# Reading an interface one mutant at a time: a minibinder against an acyl-CoA thioesterase

The target was an acyl-CoA thioesterase from Microbacteriaceae, possibly one domain of the full protein. Enzymes of this class cut the thioester bond that joins an acyl group to coenzyme A.

Target sequence: MYVTQIEPRISETDVVGHINNTVPPVWFEAGRNELFRVFMSDGTLDDWPMIVKAYSVVFERELRYGSVASVECGVERIGTTSVTLDERILQDGEICVTGKTTYVHVGPDGRPAPVPAEIRAELERHLPAEEKR

The site combined three surfaces: a strand running from Ile51 to Phe59; a helix offering Val23, Pro25, Val26, Glu29 and Arg32; and loops that included Asn20, Asn21 and Thr22. The binder was an 80-residue minibinder. Its first strand paired with the target strand, while its first and third helices covered the helix and loops.

Starting binder sequence: GYMTDKMLYMAIFEALKKSKGKPVRKIVVEAEGGNAVVTLYDKNGKELDRYEYSKEDLAKGADSFDPDEGIKEFNEAMNQ

Structure prediction before any mutation:
């Protein structure tokens, strides 16, 4: 599981001190940075080989200015050509926002292709303990 | 039917802006054919709104999409 600490900015805050609902998807992207590096075979970002098939986000609790947010990016499932992420944003030990993102790996022709074995092995280290068996 | 990360975020921002003031609990985005379909739900799982954006239009918007400007625009819309 990848973990990123984010300090909320005042510009992300509404008039009552809550982080507006357009912000959590941006924070989830920041939480995926380590995952993005797994797929960068030559250390460049020019050819990110994953495209989005499905996404969901659930706003469970208000996020607040003044407290650090922990963005967690876990791997829920790895298919032949797809990866499903299980993502969360916590403040003060409480889950505030949850999300799921399904990526499809694409080959040079832009069509779905099997997740490369080395990348699959790295992603498998981030599966829940029950999935690792 | 797939979309880039930038297209995803553009679709989410547009859908939230169009549905401002509604009690959105859950957002689902799915790539279908040449489109992104965004569905918004309340706390009881009732569909609040459903939007369909062409992949072509999202790609054009995503090329110049700045998340910070999107956040600012959303806050301004909520104050009206």
């Amino acid at each position: 599981m990848y973990v990123t600490q984010i300090e909320p900015r005042i510009s992300e805050t509404d008039v009552v001190g809550h982080i507006n609902n357009t912000v959590p998807p941006v924070w989830f992207e920041a939480g995926r940075n380590e995952l993005f590096r797994v797929f960068m075979s030559d250390g460049t970002l020019d050819d990110w080989p994953m495209i989005v098939k499905a996404y969901s986000v659930v706003f469970e609790r208000e996020l607040r200015y003044g407290s650090v947010a922990s963005v967690e990016c876990g791997v829920e499932r790895i298919g032949t050509t797809s990866v499903t992420l299980d993502e969360r944003i916590l403040q003060d030990g409480e889950i505030c926002v949850t999300g799921k993102t399904t990526y499809v790996h694409v080959g040079p022709d832009g069509r779905p292709a099997p997740v490369p074995a080395e990348i699959r092995a790295e992603l498998e280290r981030h599966l829940p303990a029950e999935e690792k068996r | 039917g797939y979309m880039t990360d930038k297209m995803l975020y553009m679709a989410i921002f547009e859908a939230l802006k169009k549905s401002k003031g509604k009690p959105v609990r859950k957002i689902v985005v799915e790539a279908e054919g040449g489109n992104a379909v965004v569905t918004l739900y309340d706390k009881n799982g009732k569909e609040l709104d459903r939007y369909e954006y062409s992949k072509e239009d999202l790609a054009k918007g995503a090329d110049s999409f700045d998340p910070d400007e999107g956040i600012k625009e959303f806050n301004e819309a909520m104050n009206q």

Every structure and every outcome below was computed by a structure prediction model, and none has been tested at the bench. The starting design was the first baseline, and a mutant replaced it only if it was predicted to bind better.

## 1. Met3Glu, Pro67Gln, Phe74Ala

These three mutations, in the binder's first loop and third helix, were together predicted to impair binding, so the baseline stayed. Met3 had paired backbone to backbone with the target's Val52 and covered its side chain; Glu3 held no steady contact. Gln67 kept Val26 and gained a hydrogen bond to Glu29, while Ala74 kept Thr22 but lost Asn20. A charged side chain probably suited greasy Val52 poorly, though the three effects cannot be separated.

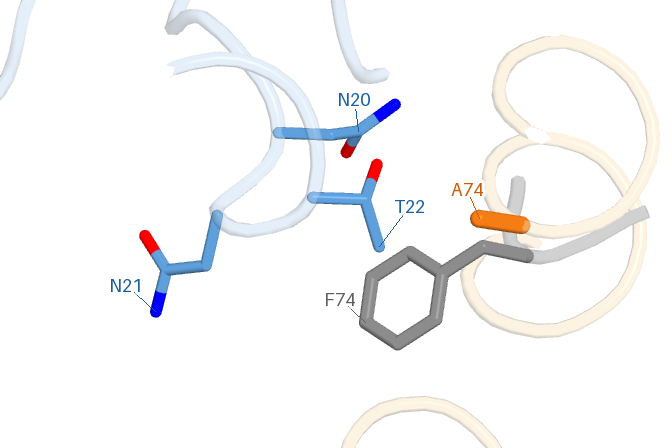
Binder mutation Phe74Ala, with the old side chain in gray, the new one in orange and target residues Asn20, Asn21 and Thr22 in blue. In every panel, a dashed line is a polar contact in that particular model; a bond that most other predictions lack is treated as absent in the text.

## 2. Glu56Asp

This single mutation in the binder's second helix was predicted to leave binding about the same, and it was not kept. Neither Glu56 nor Asp56 had a steady contact with the target. Shortening an acidic side chain away from the interface would be expected to matter little.

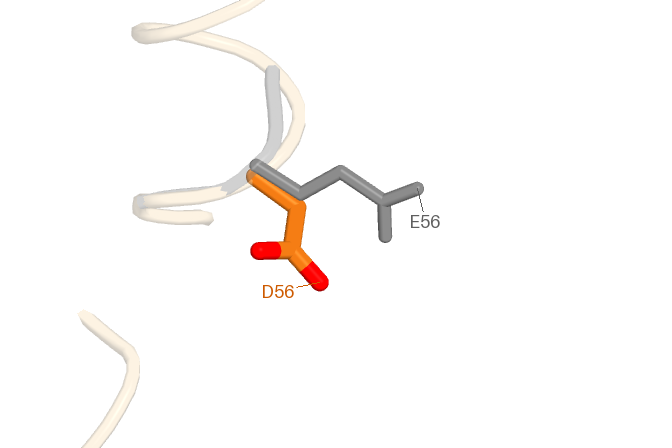
Binder mutation Glu56Asp, with no target residue close enough to be drawn.

## 3. Tyr2Glu, Asp5Glu, Ile71Phe

Combining these mutations was predicted to impair binding, and the baseline was unchanged. Tyr2 had touched the target's Ile51, Lys53, Val104 and Pro112; Glu2 kept only Ile51. Glu5 held its salt bridge to Arg32 but lost a hydrogen bond to Trp48 and sat near Glu29, a like charge. Phe71 still covered Glu12 and Val23. The lost contacts around Tyr2 may have contributed, but no single mutation can be blamed.

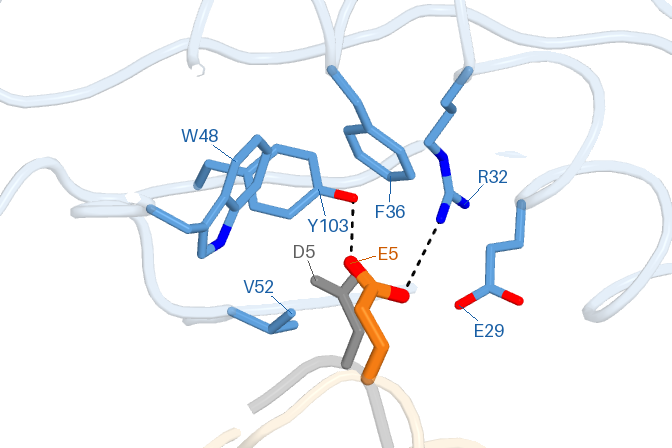
Binder mutation Asp5Glu beside target residues Glu29, Arg32, Phe36, Trp48, Val52 and Tyr103.

## 4. Lys26Glu, Asp66Ser, Phe74Tyr

With these three mutations, predicted binding was roughly level with the baseline, which was retained. Glu26, on the binder's first strand, still lay against the target's Val58, and Tyr74 still covered Asn20 and Thr22. Residue 66 had no steady contact before or after. Tyrosine presumably served at position 74 because it is aromatic and close to phenylalanine in size.

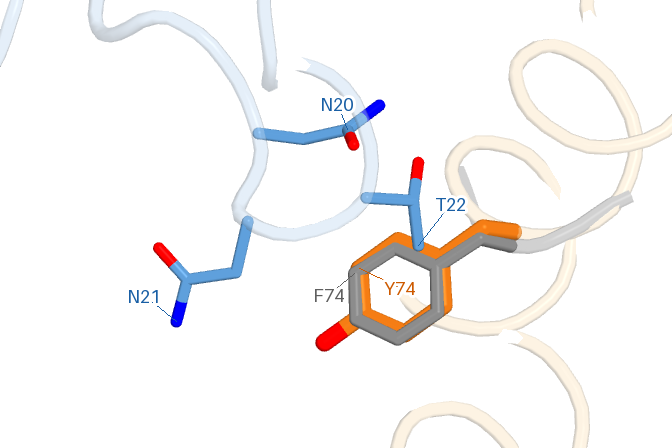
Binder mutation Phe74Tyr beside target residues Asn20, Asn21 and Thr22.

## 5. Tyr2Ile, Lys26Phe, Asn75Lys

This triple mutant was predicted to impair binding severely, and none of its mutations was carried forward. Ile2 kept the target's Ile51 but lost Lys53, Val104 and Pro112. Phe26 still covered Val58. Asn75 had bonded to Asn20 and to the backbone of Ser11; Lys75 bonded to the backbone of Thr13 instead. These changes do not clearly account for so large a loss.

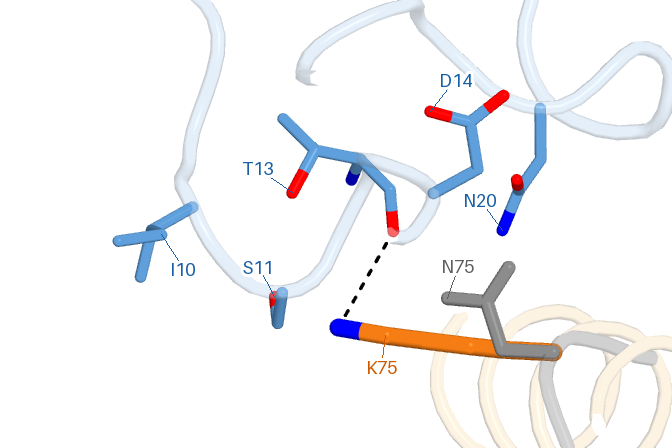
Binder mutation Asn75Lys beside target residues Ile10, Ser11, Thr13, Asp14 and Asn20.

## 6. Tyr2Asn

Tested alone, this loop mutation was predicted to make little difference, and the baseline kept its tyrosine. Asn2 touched only the target's Ile51, giving up Lys53, Val104 and Pro112. Those outer contacts therefore seemed to add little, perhaps because Tyr2 sat at the margin of the interface.

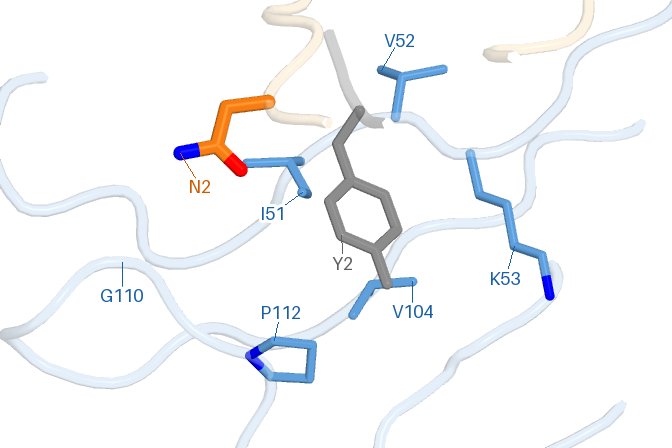
Binder mutation Tyr2Asn beside target residues Ile51, Val52, Lys53, Val104, Gly110 and Pro112.

## 7. Asp5Glu

On its own, this mutation in the binder's first helix was predicted to hold binding about steady; the baseline did not change. Glu5 kept the salt bridge to the target's Arg32 and the contacts with Tyr103, but lost the hydrogen bond to Trp48 and came near Glu29. Keeping the negative charge opposite Arg32 is a likely reason the swap was tolerated.

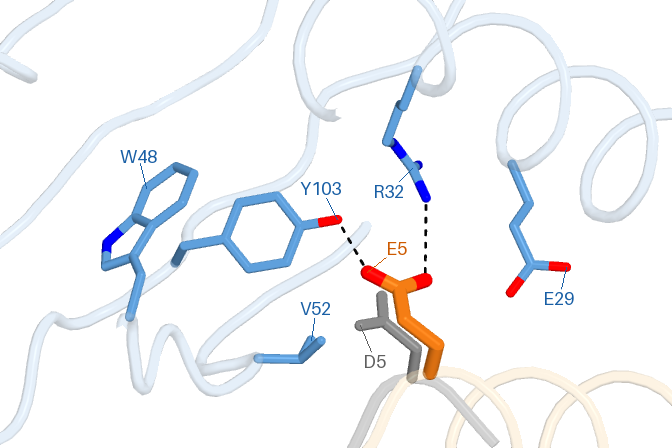
Binder mutation Asp5Glu, made alone, beside target residues Glu29, Arg32, Trp48, Val52 and Tyr103.

## 8. Ile27Phe

Placed on the binder's first strand, this mutation was predicted to have almost no effect on binding, and it was set aside. Phe27 kept its backbone pairing with the target's Val57, still covered Val57 and Phe59, and added Tyr55. Elsewhere, Asp5 lost its salt bridge to Arg32. One greasy side chain had replaced another, which fits the small change.

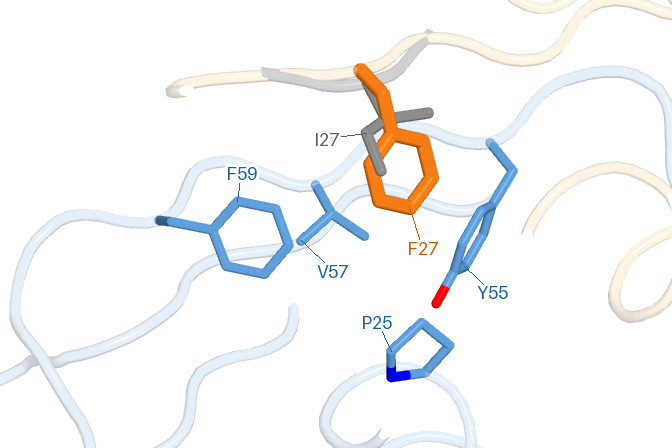
Binder mutation Ile27Phe beside target residues Pro25, Tyr55, Val57 and Phe59.

## 9. Leu8Phe, Ile27Thr, Val29Ala

Together these mutations were predicted to impair binding, leaving the baseline in place. Thr27 and Ala29 kept their backbone pairing with the target's Val57 and Tyr55 but lost the side-chain packing there. Phe8, in the first helix, kept Val52 and lost Tyr55. The likely cost was greasy surface given up along the strand, though the shares of the three mutations are unknown.

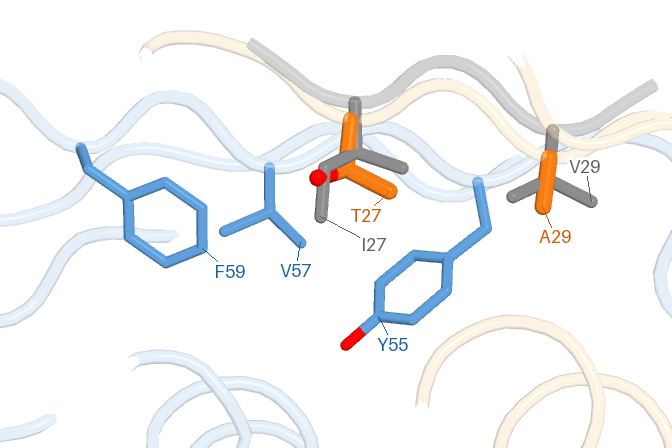
Binder mutations Ile27Thr and Val29Ala beside target residues Tyr55, Val57 and Phe59.

## 10. Tyr9Leu

This first-helix mutation, made alone, was predicted to improve binding, so Leu9 became part of the baseline. Tyr9 had lain against the target's Pro25 and Glu29, with a hydrogen bond to Arg32. Leu9 gave up the last two and rested on Pro25 and Val26. A compact, greasy side chain probably suited that greasy pair better than a larger one with a polar end.

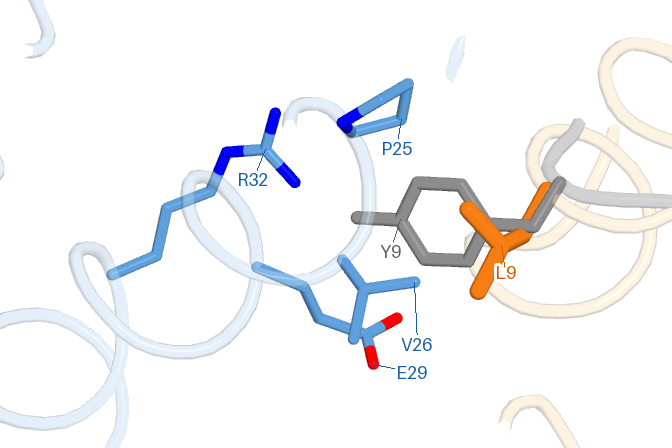
Binder mutation Tyr9Leu beside target residues Pro25, Val26, Glu29 and Arg32.

## 11. Leu8Lys, Phe13Tyr, Pro67Ser

Added to the Leu9 baseline, these mutations were predicted to impair binding greatly, and all three were dropped. Lys8 formed a salt bridge with the target's Glu29 but sat near like-charged Arg32 and lost Val52. Tyr13 kept Thr22 and lost Val26; Ser67 lost a slight contact with Val26. Placing charge where Leu8 had met a greasy surface may have hurt, but the mutations were not separated.

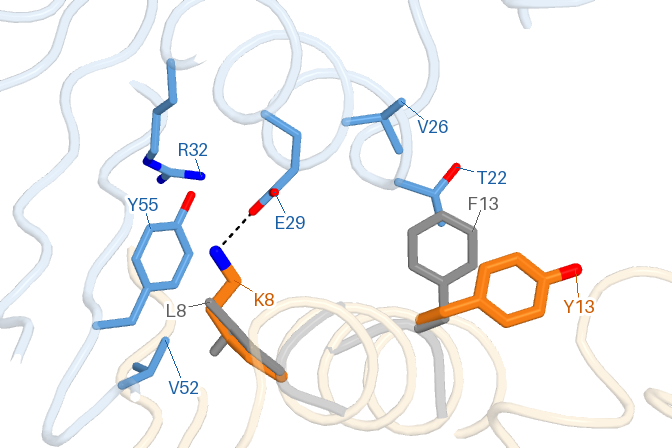
Binder mutations Leu8Lys and Phe13Tyr beside target residues Thr22, Val26, Glu29, Arg32, Val52 and Tyr55.

## 12. Leu8Phe, Phe13Ser, Val28Leu

For this set, the prediction was again impaired binding, and the baseline stood. Phe8 kept the target's Val52 and Tyr55 and added Ala54. Ser13 lost both Thr22 and Val26, while Leu28 brushed Tyr55 and Ser56 as lightly as Val28 had. A small polar serine probably could not replace the broad greasy face of Phe13.

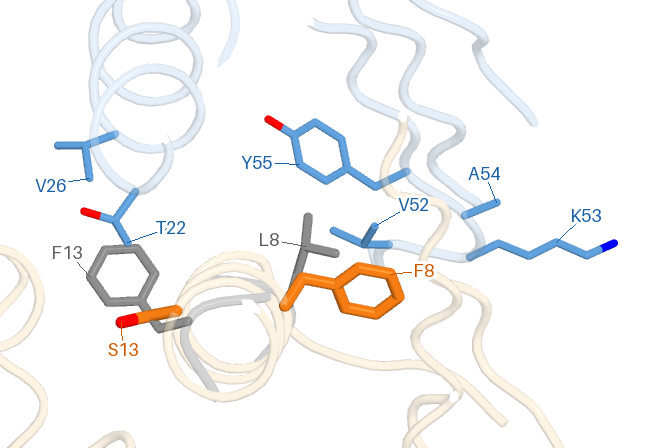
Binder mutations Leu8Phe and Phe13Ser beside target residues Thr22, Val26, Val52, Lys53, Ala54 and Tyr55.

## 13. Asp5Gly, Val28Phe, Val29Pro

This combination was predicted to impair binding by a wide margin, and the baseline was kept. Gly5 lost the salt bridge to the target's Arg32 and the contacts with Tyr103. Phe28 gained a firmer hold on Ser56, and Pro29 kept the contacts Val29 had made with Tyr55. Losing the negative charge opposite Arg32 is a plausible part of the cause, since glycine has no side chain to supply it.

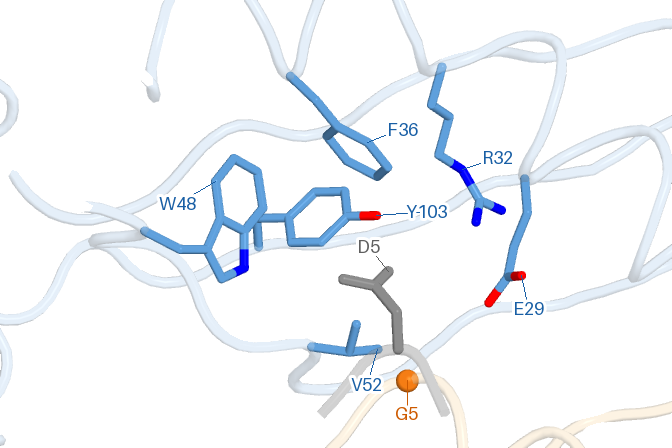
Binder mutation Asp5Gly beside target residues Glu29, Arg32, Phe36, Trp48, Val52 and Tyr103.

## 14. Phe13Ile, Leu16Tyr, Ile71Val

Binding was predicted to be impaired by this trio, which was not carried forward. Ile13 kept the target's Thr22 but lost Val26. Tyr16 retained Asn21 and Thr22 and gained a hydrogen bond to Asn21. Val71, in the third helix, lost Glu12 and Val23 and only grazed Ser11. Smaller side chains at 13 and 71 may have left surface uncovered.

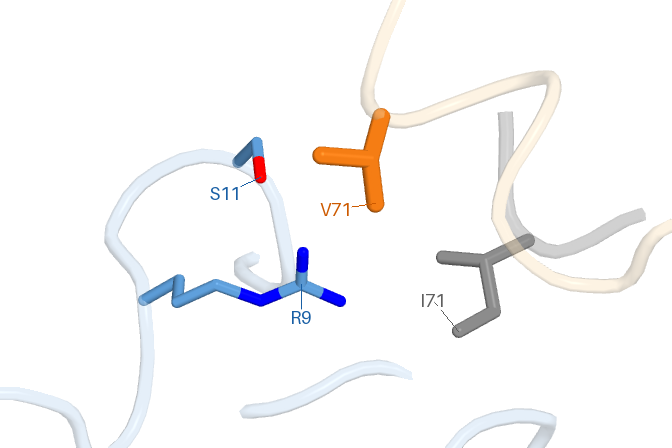
Binder mutation Ile71Val beside target residues Arg9 and Ser11, with the old binder laid onto the new pose.

## 15. Ile27Thr, Ile71Ala, Phe74Leu

These three mutations were jointly predicted to impair binding strongly, so the baseline remained. Thr27 kept its backbone pairing with the target's Val57 but no longer covered Val57 or Phe59. Ala71 lost Glu12 and Val23, and Leu74 lost Asn20 while keeping Thr22. The shared theme was less side-chain coverage, which probably explains much of the drop.

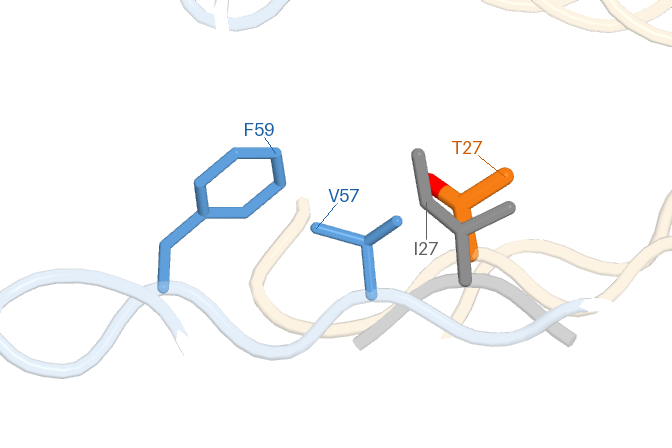
Binder mutation Ile27Thr beside target residues Val57 and Phe59.

## 16. Leu8Phe, Leu9Gln, Asp68Ser

Here too, a large impairment of binding was predicted, and the baseline was untouched. Gln9 exchanged the target's Pro25 and Val26 for a hydrogen bond to Glu29. Ser68 lost the third helix's salt bridge to Arg9. Phe8 kept Val52 and Tyr55 and added Ala54. Polar glutamine was probably a poor match for Pro25 and Val26, although losing the charge at 68 may also have counted.

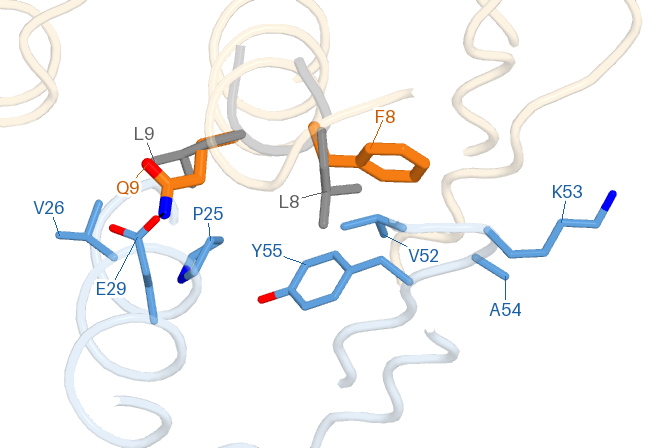
Binder mutations Leu8Phe and Leu9Gln beside target residues Pro25, Val26, Glu29, Val52, Lys53, Ala54 and Tyr55.

## 17. Met3Val, Arg25Tyr, Lys26Trp

This mutant was predicted to bind about as well as the baseline, which was retained. Val3 kept both the backbone pairing and the packing with the target's Val52. Tyr25 lost Arg25's salt bridge to Glu60 but covered Val58, Phe59 and Glu60, and Trp26 still lay on Val58. Added aromatic contact may have offset the lost charge pair.

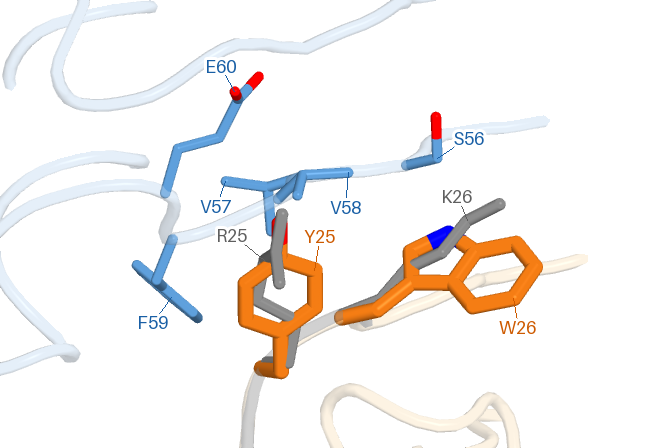
Binder mutations Arg25Tyr and Lys26Trp beside target residues Ser56, Val57, Val58, Phe59 and Glu60.

## 18. Ala31His, Glu52Ala, Met78Gln

Made together, these mutations were predicted to improve binding, and all three joined Leu9 in the baseline. Ala31, at the end of the binder's first strand, had paired backbone to backbone with the target's Lys53. His31 still covered Lys53, and its side chain bonded to the backbone of Val52. Residues 52 and 78 had no steady contact before or after. The larger, polar histidine is the likeliest source of the gain, but it was not tested alone.

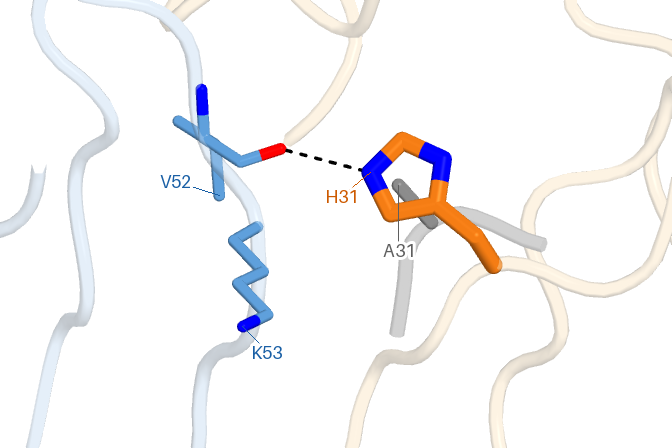
Binder mutation Ala31His beside target residues Val52 and Lys53.

## 19. Thr4Arg, Leu8Lys, Leu9Ile

This last set was predicted to impair binding, and it was not adopted. Arg4 gained a hydrogen bond to the backbone of the target's Met50 and lay on Ile51, but neighboring Met3 lost its pairing and packing with Val52. Lys8 lost Val52 and sat near like-charged Arg32. Ile9 kept Val26 but lost Pro25. The new contacts apparently did not make up for these losses.

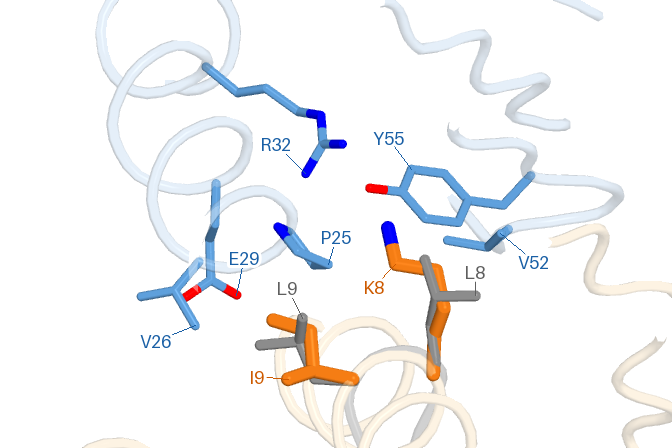
Binder mutations Leu8Lys and Leu9Ile beside target residues Pro25, Val26, Glu29, Arg32, Val52 and Tyr55.

## The best design

The best design was the baseline left standing after the last mutant: the starting binder with Tyr9Leu, Ala31His, Glu52Ala and Met78Gln. It was predicted to bind far better than the start.

Final binder sequence: GYMTDKMLLMAIFEALKKSKGKPVRKIVVEHEGGNAVVTLYDKNGKELDRYAYSKEDLAKGADSFDPDEGIKEFNEAQNQ

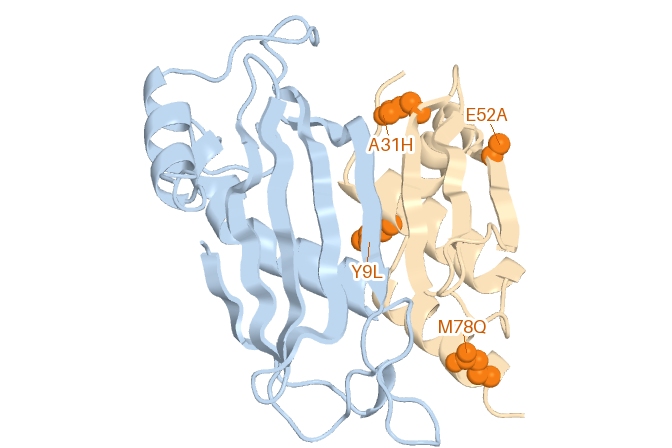
The whole final complex, with the target in pale blue, the binder in pale orange and the side chains that differ from the start as orange spheres.

## What this target wants from a binder

The predictions favor a greasy first helix. Leucine at 9, against the target's Pro25 and Val26, has the clearest support, because Tyr9Leu was tested alone. Leu8 and Phe13 also look worth keeping: every set that replaced either was predicted to be worse, though always alongside other mutations.

On the binder's first strand, the predictions favor greasy side chains at 27 and 29 as well as backbone pairing. Phenylalanine could stand in for isoleucine at 27, whereas the sets with threonine there fared worse. Histidine at 31 is promising but was not isolated.

Charge appears to help in specific places. An acidic residue at 5 faces Arg32, and aspartate or glutamate served there. Asp68 faces Arg9 and is best kept, with less certainty. In the third helix, Ile71 and an aromatic residue at 74 seem the safer choices.

Positions 2 and 26 look more forgiving, since Tyr2Asn alone changed little and varied residues at 26 were tolerated in some sets. The main things to avoid are charged or polar side chains against the greasy patches at Val52, Pro25 and Val26, and small ones where Phe13, Ile71 or Phe74 provide cover.